# Mutational analysis of a minibinder against a phage tail protein

A helical tryptophan, its broad ring available to a partner, was the most distinctive residue of the site on the target, a phage tail protein from Enterobacterales. Nothing was tested at the bench: all structures and effects on binding described here were computed.

Target sequence: MAKKDLRSLAIAPRAGFRHKTVVVPEWDGATVILREASSGAWLRWREVAVKGEANPDETVKASIEDQITNNILADVTLFVDVLLDESGLQAFSNEDIPLVAESYGPVHARLLKEALDLSKQDIETAEKK

Starting binder, 63 residues: SVMSPEELLEALRRLFRETMAEAERLGLSERELIPAEAEYMIERIDMDHDYAAAVAEEARRRQ

Predicted starting complex, target first:
Amino acid sequence: MAKKDLRSLAIAPRAGFRHKTVVVPEWDGATVILREASSGAWLRWREVAVKGEANPDETVKASIEDQITNNILADVTLFVDVLLDESGLQAFSNEDIPLVAESYGPVHARLLKEALDLSKQDIETAEKK
Amino acid sequence: SVMSPEELLEALRRLFRETMAEAERLGLSERELIPAEAEYMIERIDMDHDYAAAVAEEARRRQ
């Protein structure tokens, strides 16, 4: 039997993650799949978020502009991990983070929130309906 | 009362620091940490939206 490679099945972007299909009106009705952020993405996110705070011995507070810029980078780090195209393949790689950050806006933030909500469902009681 | 944009962003920074410090103090596992991080991020994204709205409203009043 010519079976799919176990290696490919185990690393498929949706394998083992909660996910949902979403239509994005602002992107000409494009269909995307949102999934939970991976553990690797959260590790990269923590690195961005911590480094953006300035070193622990520093008395200088980050400006509002620096803080916003760092938040965008942190958000995009998760966003590229959770956004799949309609075929279930990641639309962006980690190398695309700077590019995506240049265009990151309210639609991207909405989609990221929807993906993050998938990770919360273990804390909330499962919907009973 | 209404917080200024700067006060909102400072509150976000404190929330992040306190969250990470508490997670470290409690020795949270990835399974416990990720849902908490996701909740923090959802709240922060909502506050970023409120901040942008406050800045835009203030700019309109000045003009």

That tryptophan, W42, and the neighbouring target residue W45 met the binder's second helix, while the first helix extended toward target E53, I64 and Q67. Each design was made from, and compared with, the best one so far, called the parent. All mutations were in the binder.

## 1. Positions 14, 38 and 53

The first design combined R to Q at position 14, A to R at position 38 and A to R at position 53. Only A38 had steady contacts, with target W42 and L116. The calculation favored this design, which became the parent. R38 kept both contacts and also reached target S119, while Q14 and R53 stayed clear. The longer side chain may explain the gain, although it was not tested alone.

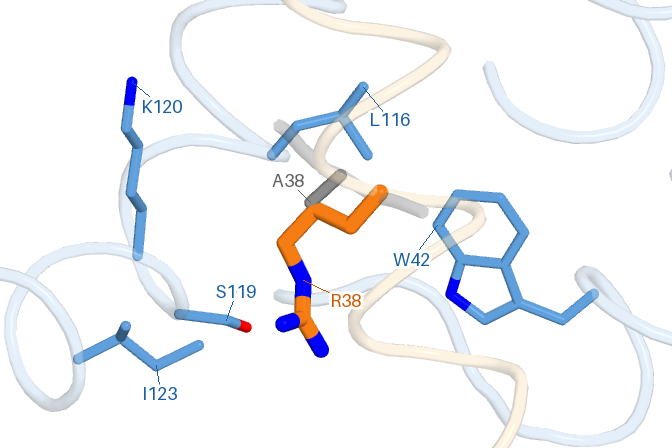
A to R at position 38, with the old side chain gray, the new one orange, and target residues including W42, L116 and S119 blue. Only one of the repeated predictions is pictured each time, with dashes for its possible hydrogen bonds; a bond that most other predictions lack is treated as absent in the text.

## 2. Position 40

Y to F at position 40 removed the hydroxyl from a ring resting against target W45. Predicted binding was weaker, and the parent was retained. F40 still touched W45, so the contacts did not explain the loss.

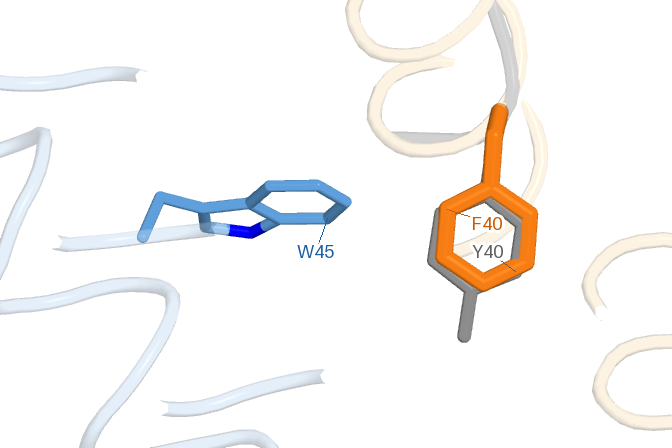
Y to F at position 40, beside target W45.

## 3. Positions 10 and 16

E to N at position 10 accompanied F to W at position 16. E10 had no regular partner, and F16 lay against target W45. The pair was disfavored by the calculation. N10 grazed target I64 and Q67, and W16 touched target W45 and E53. The bulkier ring may have fitted less well, but the contacts showed no clear cause.

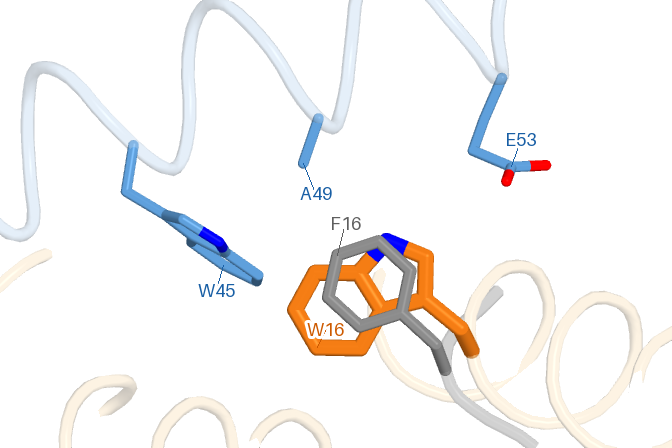
F to W at position 16, with target W45, A49 and E53.

## 4. Positions 20, 30 and 35

This design carried M to W at position 20, E to A at position 30 and P to V at position 35. Of these, only E30 consistently engaged the target, touching L43 and forming a salt bridge with R46. Predicted binding was far weaker, and the binder could not be placed reliably. Loss of the acid or the bulk of W20 might have contributed, but the effects could not be separated.

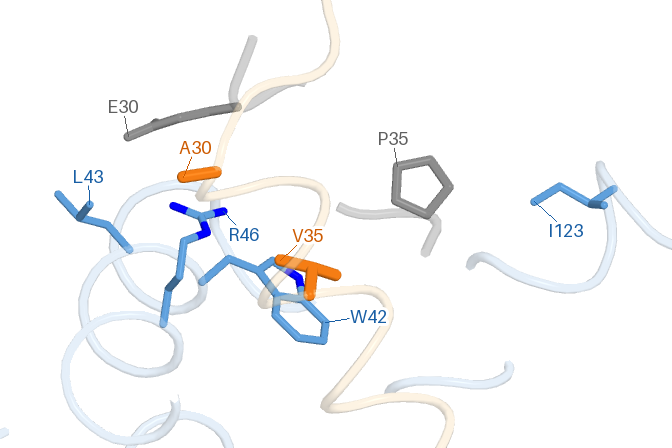
E to A at position 30 and P to V at position 35, overlaid on the parent's pose near target L43, R46 and I123.

## 5. Position 37

E to L at position 37 replaced a glutamate that lay along target W42 and W45 and paired with target R46. The calculation disfavored the mutation. L37 still touched the tryptophans but could not form the salt bridge. That charge pair probably mattered, since the design fell behind even though binder D48 gained a hydrogen bond to target N71 and no longer sat near the like-charged target D75.

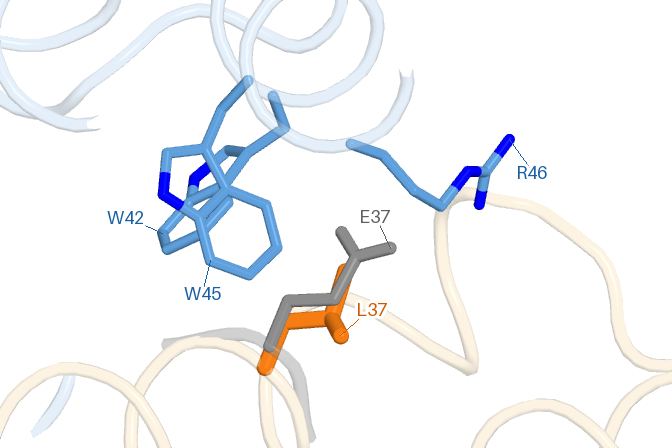
E to L at position 37, among target W42, W45 and R46.

## 6. Position 12

L to Q at position 12 altered a residue with no persistent target contact. Predicted binding was far stronger, and the mutation was carried forward. Q12 formed hydrogen bonds to target Q67 and N71. Binder L9 also engaged Q67, partly through a backbone hydrogen bond, and binder L33 met target R46, although binder F16 left target W45. An amide can both donate and accept hydrogen bonds, which likely suited this polar patch as leucine could not.

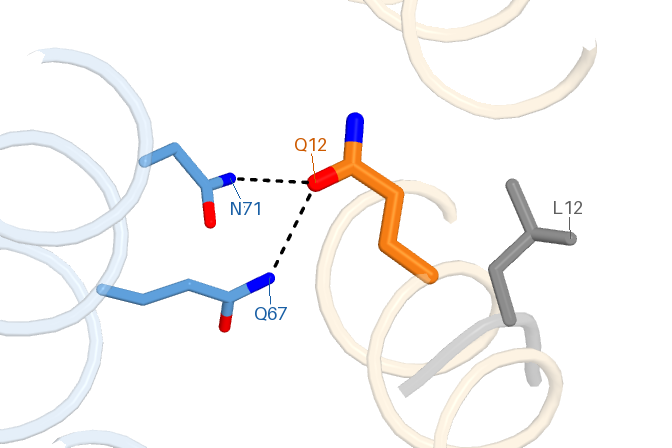
L to Q at position 12, with target Q67 and N71.

## 7. Position 3

M to P at position 3 changed a loop residue lying off the interface. The calculation showed no clear preference, so the parent stood. P3 likewise had no steady partner. Contacts from binder L9, Q12 and R13 to target Q67 were lost, suggesting that these were dispensable.

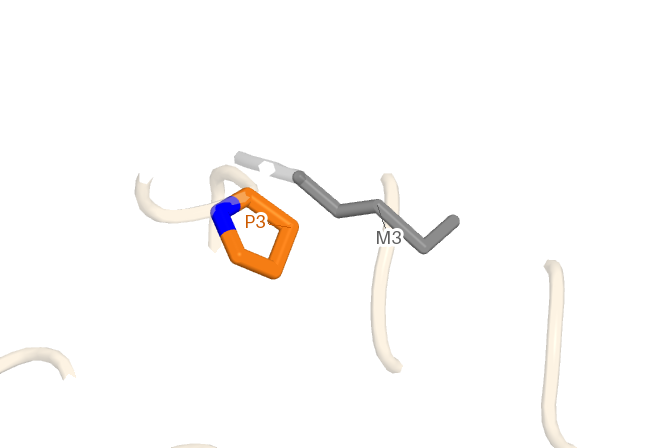
M to P at position 3, with no target residue near enough to draw.

## 8. Positions 30, 40 and 44

The mutations were E to F at position 30, Y to W at position 40 and R to L at position 44. E30 had a backbone hydrogen bond with target R46, Y40 touched target W45, and R44 met target N71 and paired with target D75. The design was heavily disfavored by the calculation, which found no dependable binding arrangement. Removing the partner of D75 was one plausible cause, and crowding by the new rings another.

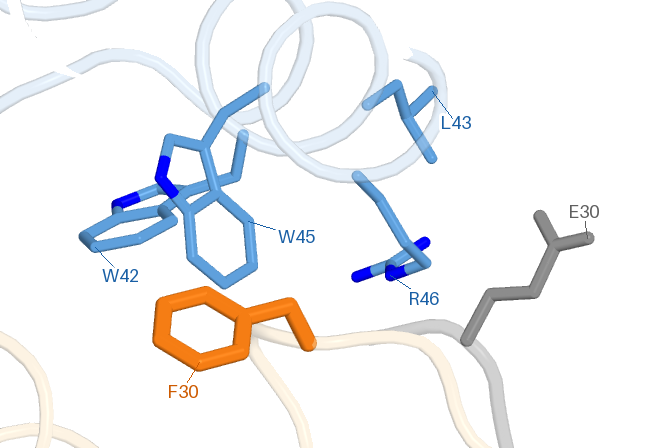
E to F at position 30, overlaid on the parent's pose near target W42, L43, W45 and R46.

## 9. Positions 13 and 45

R to D at position 13 was paired with I to V at position 45. R13 had hydrogen-bonded to target Q67, and I45 had rested on target L112 and K113. Computed binding weakened. D13 lay near the acidic target E53, V45 no longer reached L112, and binder L9 and Q12 lost their hydrogen bonds to the target. Charge repulsion, looser packing or both could have been responsible.

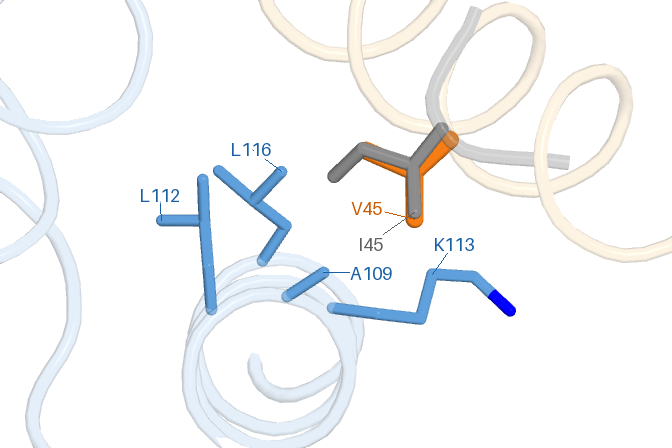
I to V at position 45, with target A109, L112, K113 and L116.

## 10. Positions 5 and 35

P to I at position 5 and P to V at position 35 replaced prolines that lacked steady contacts. Predicted binding was stronger, making this design the parent. I5 settled against target I64 and I68, and V35 against target I123. Binder E30 regained its salt bridge with target R46, while some contacts to target Q67 lapsed. Added hydrophobic burial probably helped, though neither mutation was isolated. V35 now seemed an unlikely sole cause of the loss in design 4.

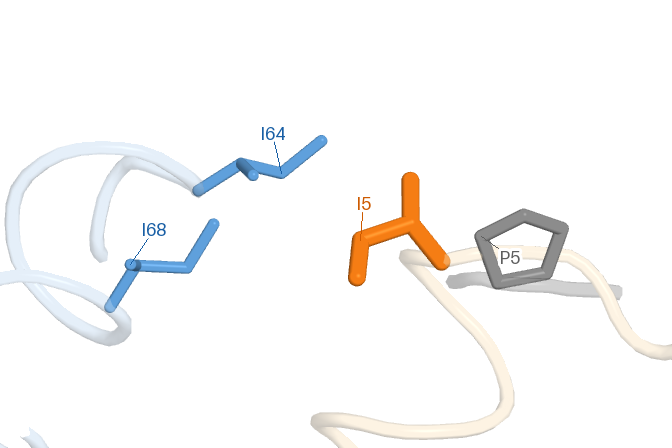
P to I at position 5, beside target I64 and I68.

## 11. Positions 37 and 41

This design joined E to D at position 37 with M to Q at position 41. Both original residues touched target W42 and W45; E37 also paired with target R46, and M41 reached target D75 and L78. Predicted binding fell sharply, and no trustworthy complex emerged. A shorter acid may have reached R46 poorly, and a polar amide may have been costly to bury beside the tryptophans.

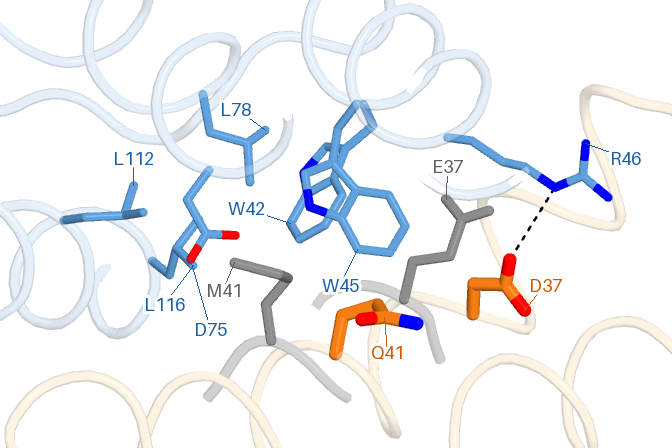
M to Q at position 41 and E to D at position 37, overlaid on the parent's pose near target W42, W45, R46 and L78.

## 12. Positions 38 and 44

R to L at position 38 came with R to Q at position 44. R38 had contacted target W42, L116 and S119, and R44 had engaged target N71 and D75. The calculation strongly disfavored the pair and left the binder's placement uncertain. As in design 8, the charge facing D75 had been removed, which implicated that salt bridge without isolating it.

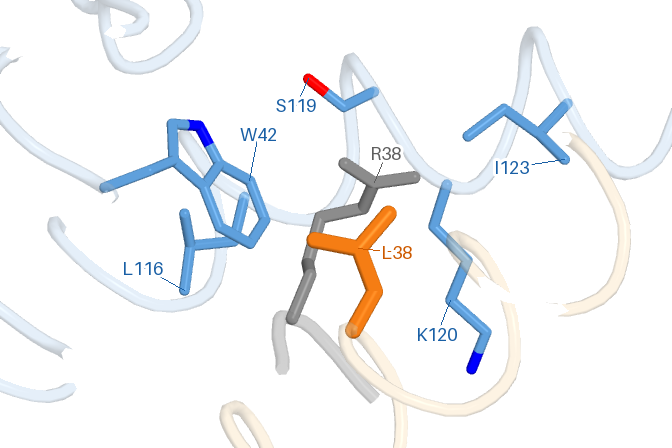
R to L at position 38, overlaid on the parent's pose near target W42, L116 and S119.

## 13. Positions 13, 42 and 45

Here the mutations were R to N at position 13, I to H at position 42 and I to V at position 45. R13 had only brushed target E53 and Q67, I42 had touched target L116 and K120, and I45 target L112 and K113. Binding was predicted to be weaker. N13 hydrogen-bonded to Q67, and H42 to the backbone of L116, but V45 again missed L112, and binder R38 lost L116. The new hydrogen bonds apparently did not offset the lost packing.

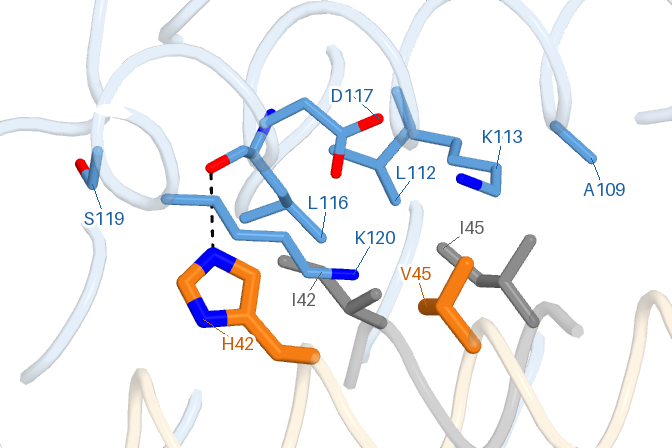
I to H at position 42 and I to V at position 45, with target L112, K113, L116 and K120.

## 14. Positions 6 and 16

E to Y at position 6 was combined with F to I at position 16. E6 had touched target I64, and F16 target W45, A49 and E53. Predicted binding was essentially unchanged, and neither mutation was kept. Y6 retained I64, I16 retained W45 and A49, and binder M20 reached target V50. An aromatic ring therefore seemed unnecessary at position 16.

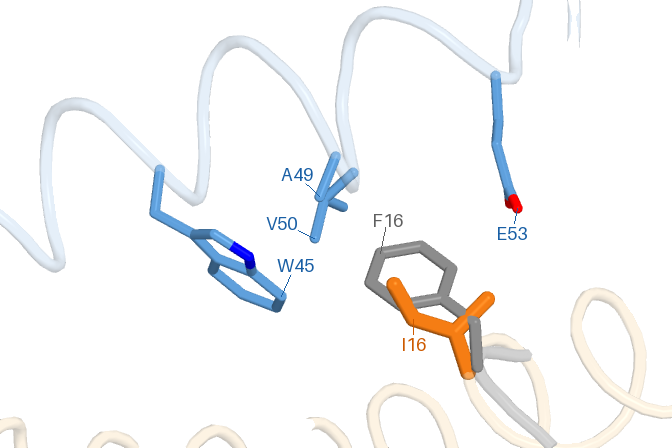
F to I at position 16, with target W45, A49, V50 and E53.

## 15. Position 17

R to E at position 17 reversed the charge of a residue paired with target E53. The calculation placed the design level with the parent, which remained. Although E17 now faced a like charge, E53 lay in a loop, where mobility and water may have softened the repulsion.

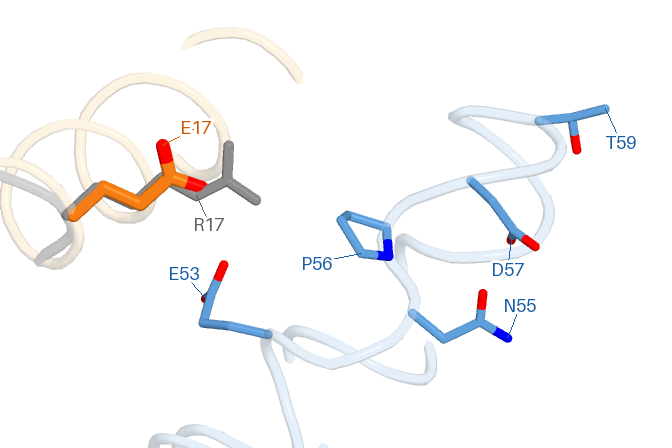
R to E at position 17, near target E53, N55 and D57.

## 16. Position 30

E to D at position 30 shortened an acid that formed a salt bridge with target R46. Computed binding hardly moved, and E30 was retained. D30 made no lasting contact, so this bridge appeared expendable, perhaps because binder E37 also paired with R46.

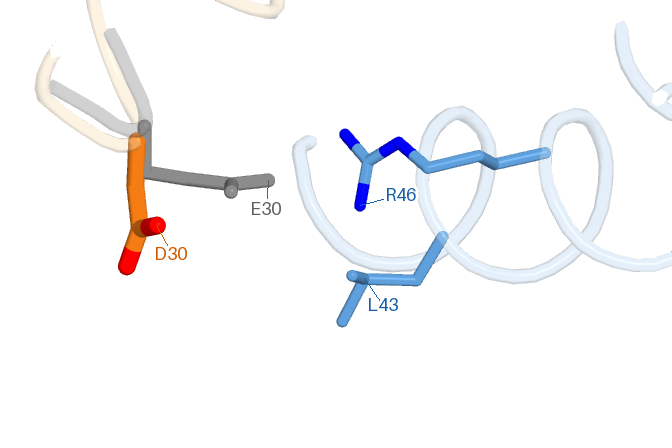
E to D at position 30, beside target L43 and R46.

## 17. Positions 9, 10 and 46

This design introduced L to S at position 9, E to K at position 10 and D to E at position 46. L9 had touched target I64, Q67 and I68, E10 had no steady partner, and D46 paired with target K113. The calculation neither favored nor disfavored it, leaving the parent in place. S9 kept only I64, K10 stayed free, and E46 preserved the salt bridge. Binder Q12 lost its hydrogen bond to target N71; the contacts did not explain why these losses were tolerated.

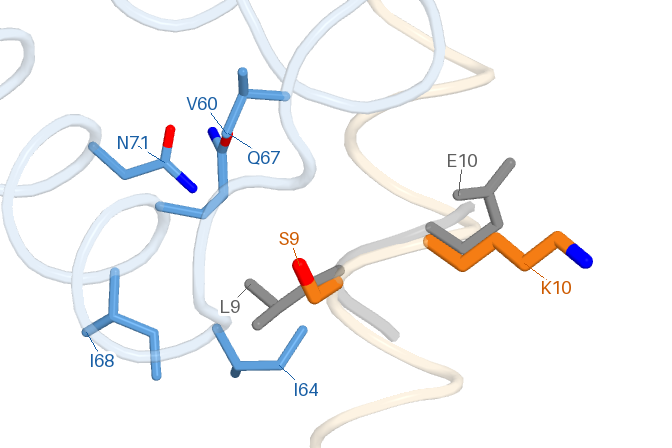
L to S at position 9 and E to K at position 10, near target I64, Q67, I68 and N71.

## 18. Position 35

V to H at position 35 replaced the valine resting on target I123. Predicted binding stayed about the same, and the valine was kept. H35 had no stable contact, while binder E39 gained a salt bridge with target K120. Either the I123 contact contributed little or the new bridge compensated.

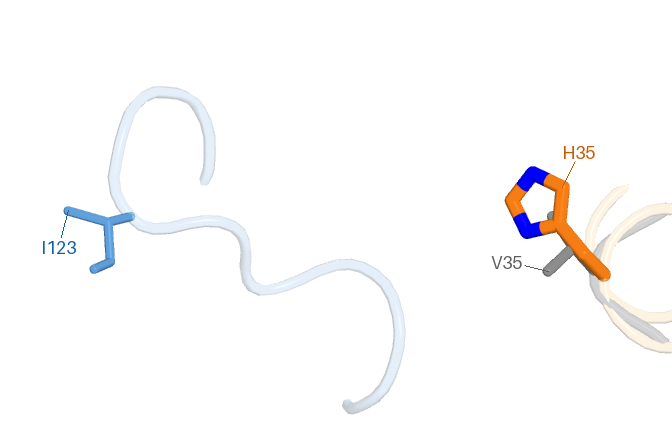
V to H at position 35, beside target I123.

## The resulting binder and the preferences of the site

Design 10 was the best overall, with far stronger predicted binding than the start. Its new residues were I5, Q12, Q14, V35, R38 and R53.

Final sequence: SVMSIEELLEAQRQLFRETMAEAERLGLSERELIVAEREYMIERIDMDHDYARAVAEEARRRQ

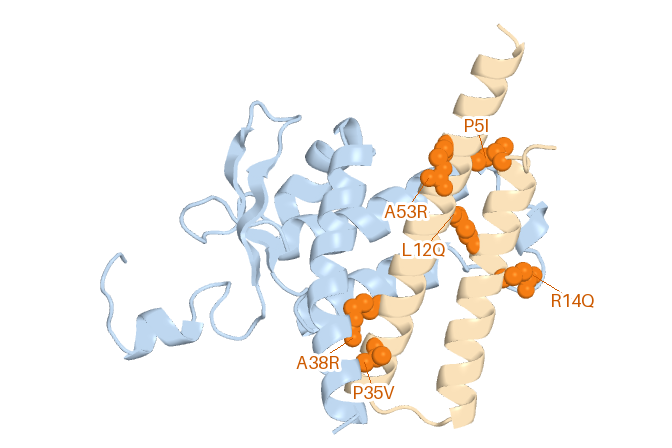
The final complex, with the target pale blue, the binder pale orange and side chains that differ from the start as orange spheres.

On the binder's second helix, the predictions favored a hydrophobic core bordered by long charged side chains. E37, Y40 and M41 lay against the target's tryptophans, with E37 also pairing with target R46. R38 extended to target S119, R44 paired with target D75, and I42 and I45 covered target L116 and L112, respectively. Single mutations supported glutamate at 37 and tyrosine at 40, whereas the other preferences were inferred from combined changes.

On the first helix, the predictions most clearly favored glutamine at position 12, facing target Q67 and N71. An aliphatic residue at position 5 probably helped beside target I64 and I68. Binder positions 3, 17, 30 and 35 each tolerated a single substitution.

The calculation disfavored designs that removed the charge at binder position 37 or 44, shortened 45, enlarged 16, or put polar residues at 41 or 42. These are the changes the predictions suggest avoiding.